The starting design is a 92-residue helical minibinder that lays its first two helices against a mostly helical surface of the bacterial regulatory protein MarR. All structures and binding outcomes here are computational predictions, and none has been measured.

Target: MNQRKVIRCLRGLNCMVRRYTHSFAGRREVERLTGNNGWIIGYLADNDGIDIYQKTIEEHFMIARSTTSRILSSLEADGFIIRRSVDSDARLKKIELTDKSRAIREMMYMDIDSLERALLEGFSGRETYELVGYLDRMMENITRAHEQMQI

Starting design: GDDDDEREERLENALRDILYALKAAFVELSMLERKAEDEDDRRRFEKYTELAAERIVALMDALRTNEGREERIEEGSELAGKLAEVIEEALS

Backbone model:
């Protein structure tokens, strides 16, 4: 019995997943609505509960101030964020998500949920648990190997 | 039991169906808002887009927490139907 190389399986699966996700209804329209800035909406939603400022985004993503300002202005104009002055410093503006942005994030989760269910159809809970464990071990191995290449 | 499991699966499926209808409405209403030449139409589409957004968040919460699903299904289905009528009228 010939076993396929794990790396070929991962490559093939990634290719198939990408093709499948391109077929999600409304995907291109949502990307257009956000100006391809869904990643920043995801970041803001994932950090709900802490104060996020423009500088926070600049530093986290290592993006130039002018570029970050342009993106935030576009998102604000389209109703995805609100920038609110902080009482202690009117020049400091906290970035808050709107319900419109939260809905965008939830629609991303809907697509991920659909993909997960399709991918794991017929898998038991134990099989899924073990698979994630194997993938985690592979990620740890390659991270360690990469670190060993660097002094 | 088994009857409860089957019922919960039906509720989940209904929530997902309504969520996809609301997603479609949200996208279309957002496009109509951006293209609106009349300010009254733009405000109306903006309002409906916000309602769709709030309902999507609420239904996803019901899906995650398994709380209030029957109420959310009723509310979501009613809104999805109304939004479909608004969109159809706007595109005719």
């Amino acid at each position: 019995m010939n076993q396929r190389k794990v790396i070929r399986c991962l490559r093939g699966l990634n290719c198939m997943v990408r093709r499948y996700t391109h077929s999600f209804a409304g995907r291109r329209e949502v990307e257009r609505l956000t100006g391809n800035n869904g990643w920043i909406i995801g970041y803001l939603a994932d950090n709900d509960g802490i104060d996020i400022y423009q500088k926070t985004i600049e530093e986290h993503f290592m993006i130039a101030r002018s570029t970050t300002s342009r993106i935030l202005s576009s998102l604000e104009a389209d109703g995805f964020i609100i920038r609110r002055s902080v009482d202690s410093d009117a020049r400091l503006k906290k970035i808050e998500l709107t319900d419109k942005s939260r809905a965008i994030r939830e629609m991303m989760y809907m697509d991920i949920d659909s993909l997960e269910r399709a991918l794991l159809e017929g898998f038991s809970g134990r099989e899924t648990y073990e698979l994630v464990g194997y993938l985690d071990r592979m990620m740890e191995n390659i991270t360690r190997a990469h670190e060993q290449m660097q002094i | 039991g088994d009857d409860d499991d089957e019922r919960e699966e039906r509720l989940e499926n209904a929530l997902r169906d309504i969520l996809y209808a609301l997603k479609a409405a949200f996208v279309e209403l957002s496009m109509l808002e951006r293209k609106a030449e009349d300010e009254d139409d733009r405000r109306r589409f903006e309002k409906y887009t916000e309602l769709a957004a709030e309902r999507i968040v609420a239904l996803m919460d019901a899906l995650r927490t398994n709380e209030g699903r029957e109420e959310r299904i009723e509310e979501g289905s009613e809104l999805a139907g109304k939004l479909a009528e608004v969109i159809e009228e706007a595109l005719s």

On binder helix 1, L19, Y20, K23 and F26 cover the target's I104, M107 and M110, while S30, M31 and R34 gather around target L33. On helix 2, I56, V57 and M60 rest against the target's A103, R102 and E106. Binder R16, K23 and R64 form salt bridges with target D113, D111 and E106, respectively. Every swap below is in the binder, and each mutant is built from and compared with the best design so far.

What happens when R16→Y, R34→Y and M60→N are combined?

Result: The mutant ranks far worse. It has no reliable pose, so only the old contacts can guide us. Y16 cannot keep the salt bridge to target D113, Y34 sets a ring beside target L33, and N60 is short and polar where methionine lay against target E106 and M110. Any of these could be responsible.

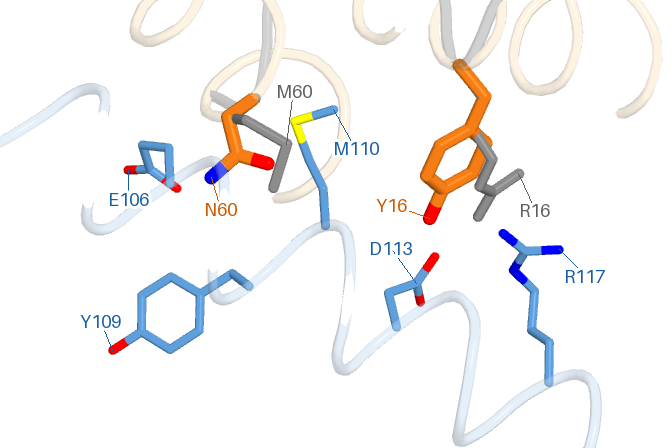
R16→Y and M60→N are overlaid on the earlier pose near target E106, M110, D113 and R117, with old side chains gray, new ones orange and target residues blue. Only one of the repeated predictions is pictured each time, with dashes for its possible hydrogen bonds; the text follows the consensus of the predictions, so the two can differ.

How does R34→Q fare alone?

Result: Predicted affinity falls sharply, and the model cannot place the binder with confidence. Arginine rested on target L33, so its length or charge may matter, though that contact hardly explains so large a drop.

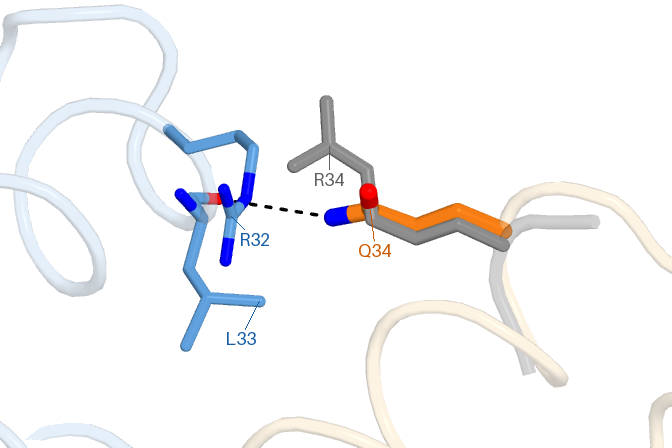
R34→Q is shown beside target R32 and L33.

What about F26→Y in helix 1, with A53→L and R64→K in helix 2?

Result: This mutant scores far below the start, with no dependable pose. F26 lay against target K100, I104 and M107, A53 only grazed the target near D99, and R64 paired with target E106. An added hydroxyl, extra bulk or a shorter basic side chain could each disturb the fit.

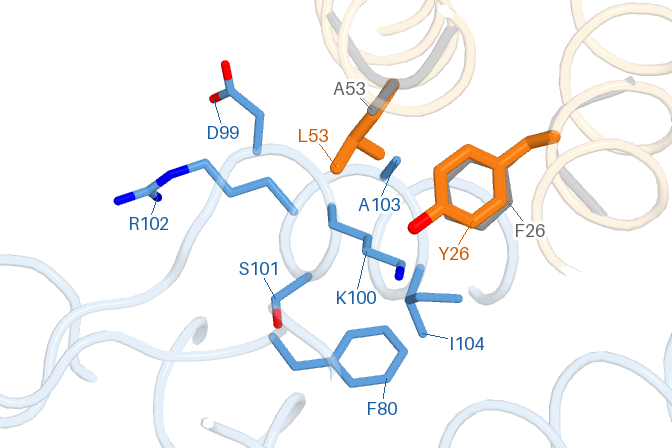
F26→Y and A53→L are overlaid on the earlier pose near target D99, K100, A103 and I104.

What follows from R16→Q, M31→R and E54→D?

Result: The set is predicted to be strongly deleterious, and the pose is uncertain. Q16 gives up the charge that paired with target D113, while R31 brings a positive charge to where methionine touched target R32 and L33, possibly causing repulsion. E54 had only brushed target D99.

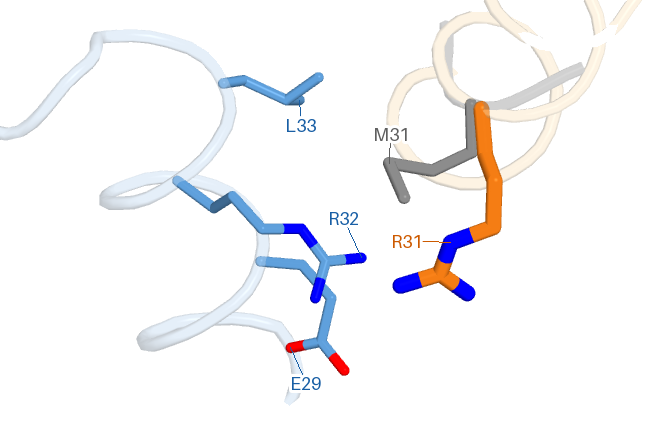
M31→R is overlaid on the earlier pose beside target E29, R32 and L33.

Does it matter if L19→I exchanges one isomer for another?

Result: The mutant ranks far worse and yields no trustworthy pose. Leucine sat against target M110. Isoleucine branches closer to the backbone, which may suit both that contact and the helix less well.

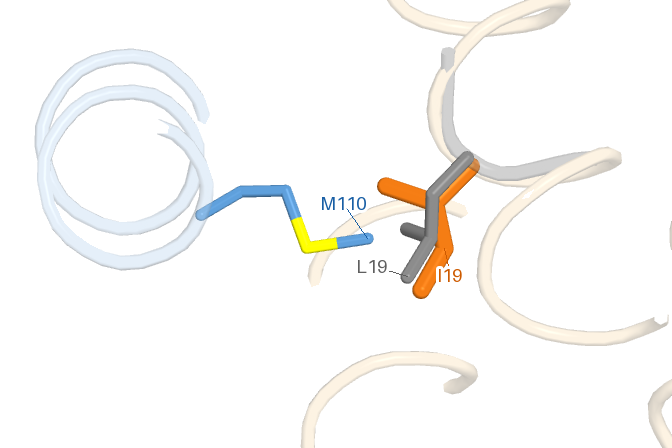
L19→I is shown next to target M110.

What does V57→I do on helix 2?

Result: Predicted affinity rises, and this becomes the best design so far. Valine touched target R102, and isoleucine keeps that contact while reaching target D99. The extra carbon probably fills space along the nonpolar parts of these charged residues. The gain comes even though binder E54 now lies near the like charge of target D99.

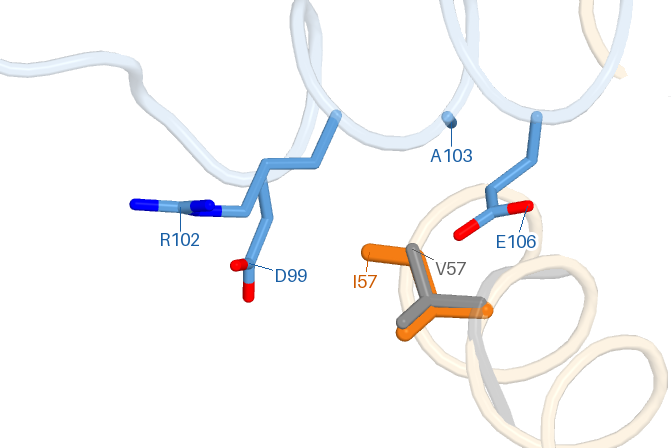
V57→I is shown among target D99, R102, A103 and E106.

With I57 in place, how does R34→Q fare?

Result: It scores far below the best design so far. In that design, R34 rests on target L33, hydrogen-bonds to its backbone and forms a salt bridge with target D78. Glutamine keeps only the packing, which suggests that arginine's long, charged side chain anchors this end of helix 1.

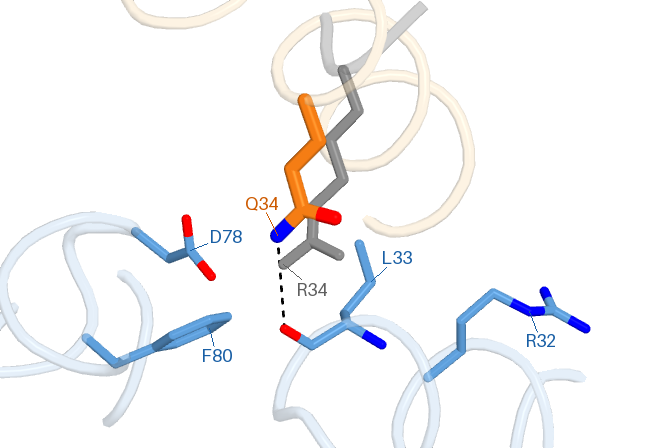
R34→Q is shown with target R32, L33, D78 and F80.

What is the effect of R44→E, I57→N and E74→A?

Result: The mutant ranks worse. Positions 44 and 74 make no lasting target contact before or after. N57 hydrogen-bonds to the backbone of target D99 and A103 and packs against R102 and A103, while binder D61 comes near the like-charged target E106. New hydrogen bonds may not repay the loss of a hydrophobic side chain, though the other swaps could contribute.

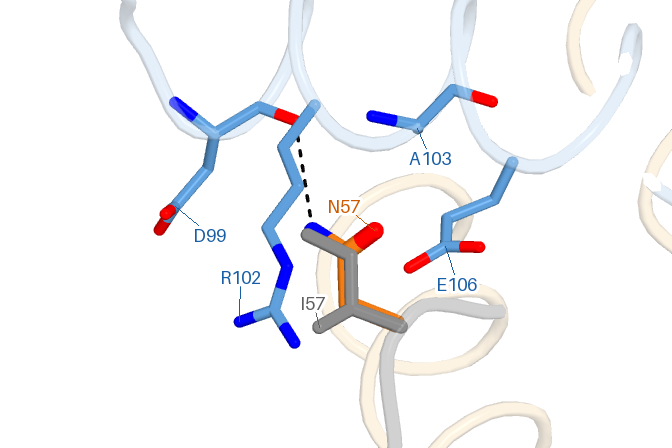
I57→N is shown among target D99, R102, A103 and E106.

What if E50→D shortens an acidic side chain on helix 2?

Result: Predicted affinity falls steeply, and no confident placement emerges. E50 had no stable contact with the target, so the interface does not explain this. Aspartate's lower tendency to form helices is one possibility.

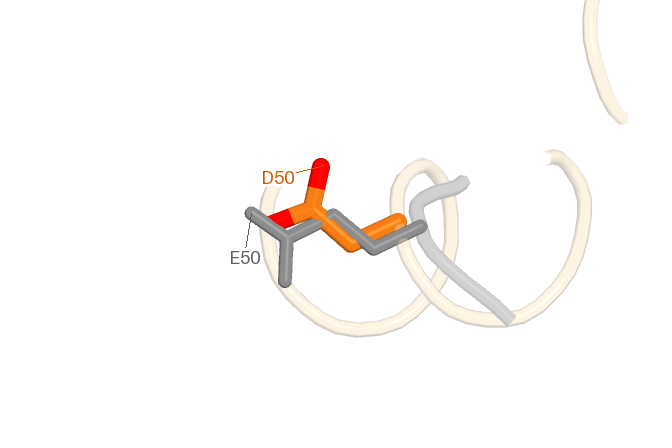
E50→D is shown with no target residue close enough to draw.

And E33→S on helix 1?

Result: The swap is predicted to be neutral and is not kept. Glutamate only skimmed target K100, and serine makes no persistent contact, so there seems to have been little to lose.

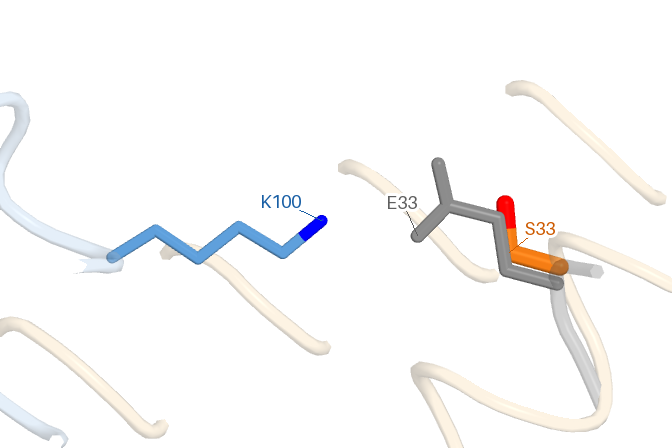
E33→S is shown near target K100.

How do Y20→N, R43→A and G68→K behave together?

Result: The mutant scores below the best design so far. Y20 lay on target M110 and hydrogen-bonded to its backbone, whereas asparagine scarcely reaches it. Positions 43 and 68 have no steady hold on the target in either form, making position 20 the likeliest cause.

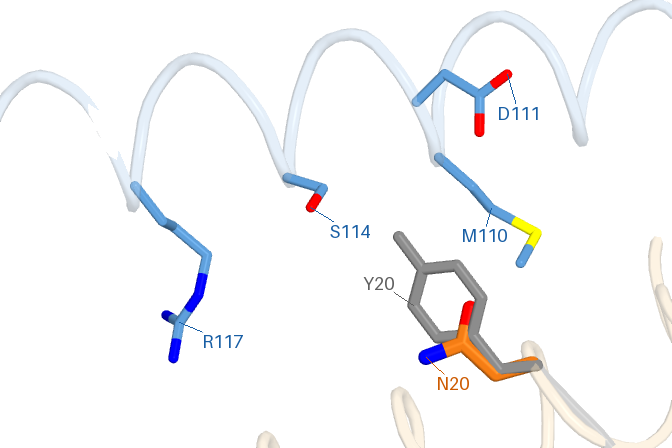
Y20→N is shown near target M110, D111, S114 and R117.

What does Y20→N do by itself?

Result: It ranks worse, so this swap alone is enough to do harm. The ring's packing and hydrogen bond at target M110 again give way to a glancing touch. Binder E12 gains a salt bridge with target R117 and binder A53 meets target D99, but these apparently do not compensate.

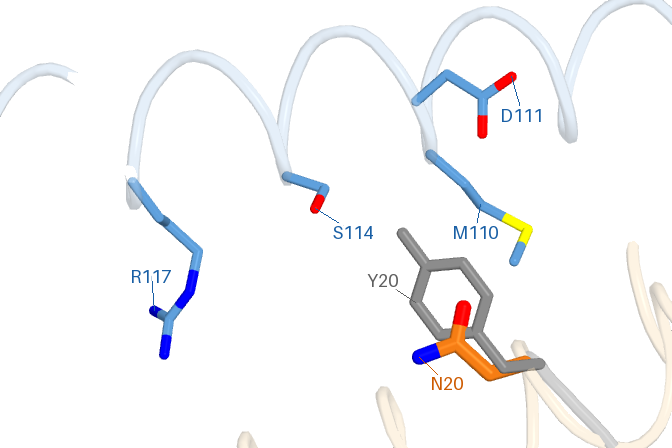
The lone Y20→N swap is shown with target M110, D111, S114 and R117.

Where do K23→Y, S30→M and M60→I take the design?

Result: Predicted affinity rises, and all three swaps join I57 in the best design so far. K23 had a salt bridge with target D111, a hydrogen bond to the backbone of target A25, and packing on M107 and M110. Y23 instead lies on target I104 and M107. M30 extends beyond serine's contact with target L33 to reach F80 and K100, and I60 keeps methionine's contacts with target E106 and M110.

Nearby, binder L19 and Y20 pick up target M107, and binder R16 shifts onto target M110, losing its salt bridge to D113. Y20 also loses its backbone hydrogen bond. Broader hydrophobic coverage seems to outweigh the lost polar bonds, though no single swap can take the credit.

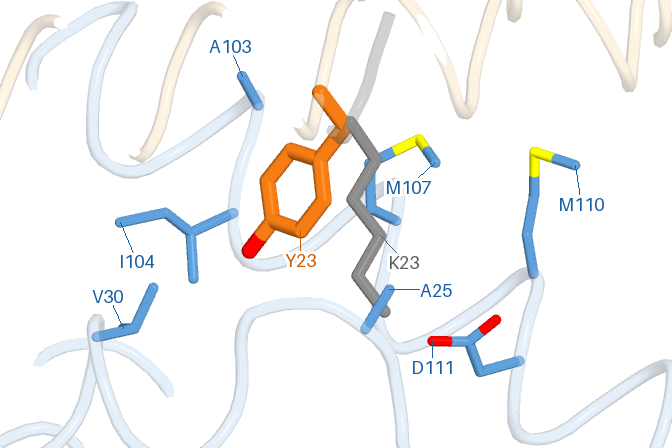
K23→Y is shown near target A25, I104, M107, M110 and D111.

What comes of R16→K, F26→Y and M30→I?

Result: The combination is predicted to be highly deleterious. K16 loses arginine's contact with target M110 but stays near the positive target R117. Y26 hydrogen-bonds to the backbone of target K100 and keeps A103, yet leaves I104. I30 no longer reaches target F80. Thinner packing is a plausible cause, and a new salt bridge from binder E28 to target R32 does not rescue it.

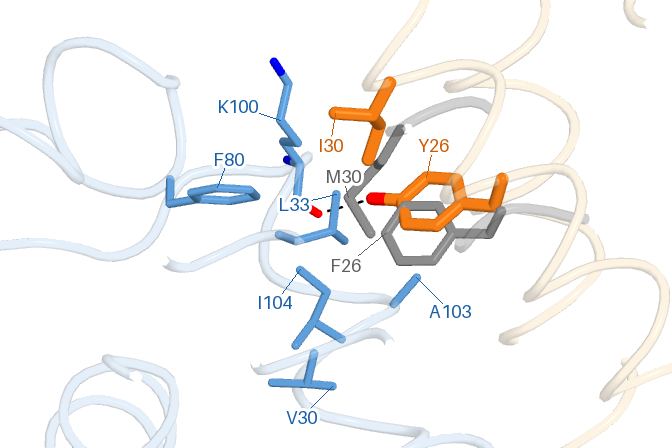
F26→Y and M30→I are shown among target L33, F80, K100, A103 and I104.

What does M30→T change on its own?

Result: The mutant scores far below the best design so far. Threonine keeps target L33 but loses F80 and K100. Binder Y20, Y23 and F26 also lose touch with target D111, I104 and A103, respectively. Methionine's reach therefore appears to help seat the whole helix.

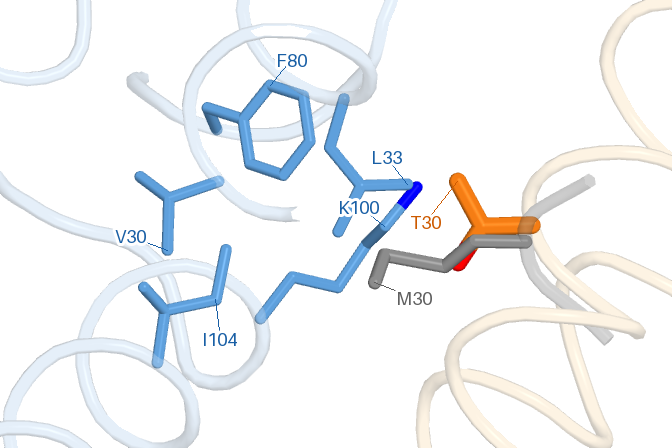
M30→T is shown with target V30, L33, F80, K100 and I104.

How do A14→Q, M30→T and R34→Q fare as a group?

Result: Predicted affinity drops a long way. Position 14 stays clear of the interface. T30 touches target L33 and K100 but misses F80. Q34 keeps the backbone hydrogen bond to target L33, while losing the packing there and the salt bridge to D78. The outcome agrees with how the latter two swaps fare individually.

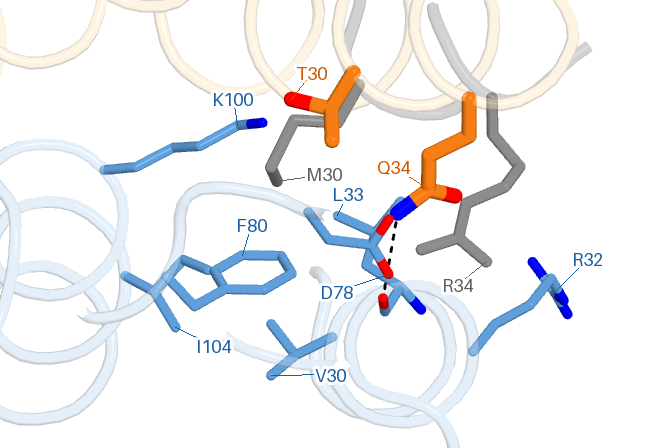
M30→T and R34→Q are shown near target L33, D78, F80 and K100.

What happens with R16→L, L19→K and E54→K?

Result: The mutant ranks far worse, and its pose is unresolved. L16 and K54 would remove like-charge pairings with target R117 and D99, which might be expected to help. However, K19 puts a charge where leucine nestled against target M107 and M110. That is a likely cost, although it is not tested separately.

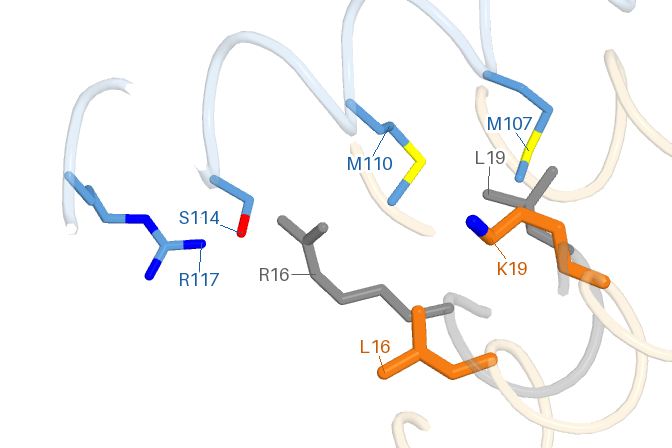
L19→K and R16→L are overlaid on the earlier pose near target M107, M110, S114 and R117.

The best design overall carries K23→Y, S30→M, V57→I and M60→I. It ranks far better than the start, and its interface is predicted with confidence.

Final design: GDDDDEREERLENALRDILYALYAAFVELMMLERKAEDEDDRRRFEKYTELAAERIIALIDALRTNEGREERIEEGSELAGKLAEVIEEALS

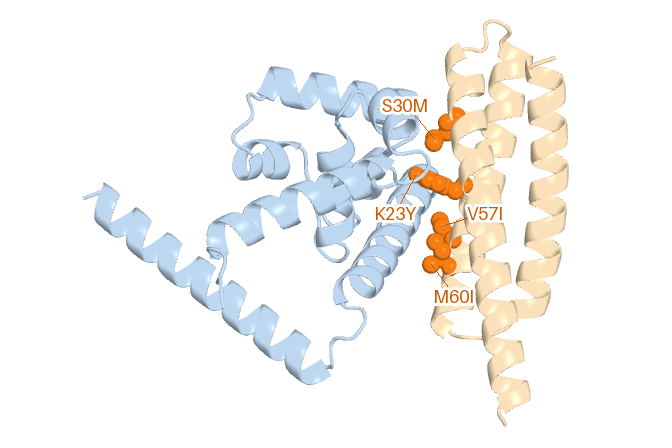
The whole final complex is shown with the target pale blue, the binder pale orange and side chains that differ from the start as orange spheres.

The predictions favor a broad, largely hydrophobic face across the target's I104, M107 and M110. On the binder, that means leucine at 19 and a large aromatic at 20, alongside Y23, F26 and I60, whose individual contributions are less certain. They also favor a long, flexible methionine at 30 that reaches target L33, F80 and K100, and isoleucine at 57 against target D99 and R102. At the edge, arginine at 34 is preferred for its hold on target L33 and D78, while binder R64 retains its salt bridge to target E106.

The predictions argue against shorter polar side chains at binder positions 20, 30 and 34, isoleucine at 19, and aspartate at 50, even though that position lies off the interface. More tentatively, they discourage a charge at 19 or 31 and trading hydrophobic packing for hydrogen bonds at 26 or 57.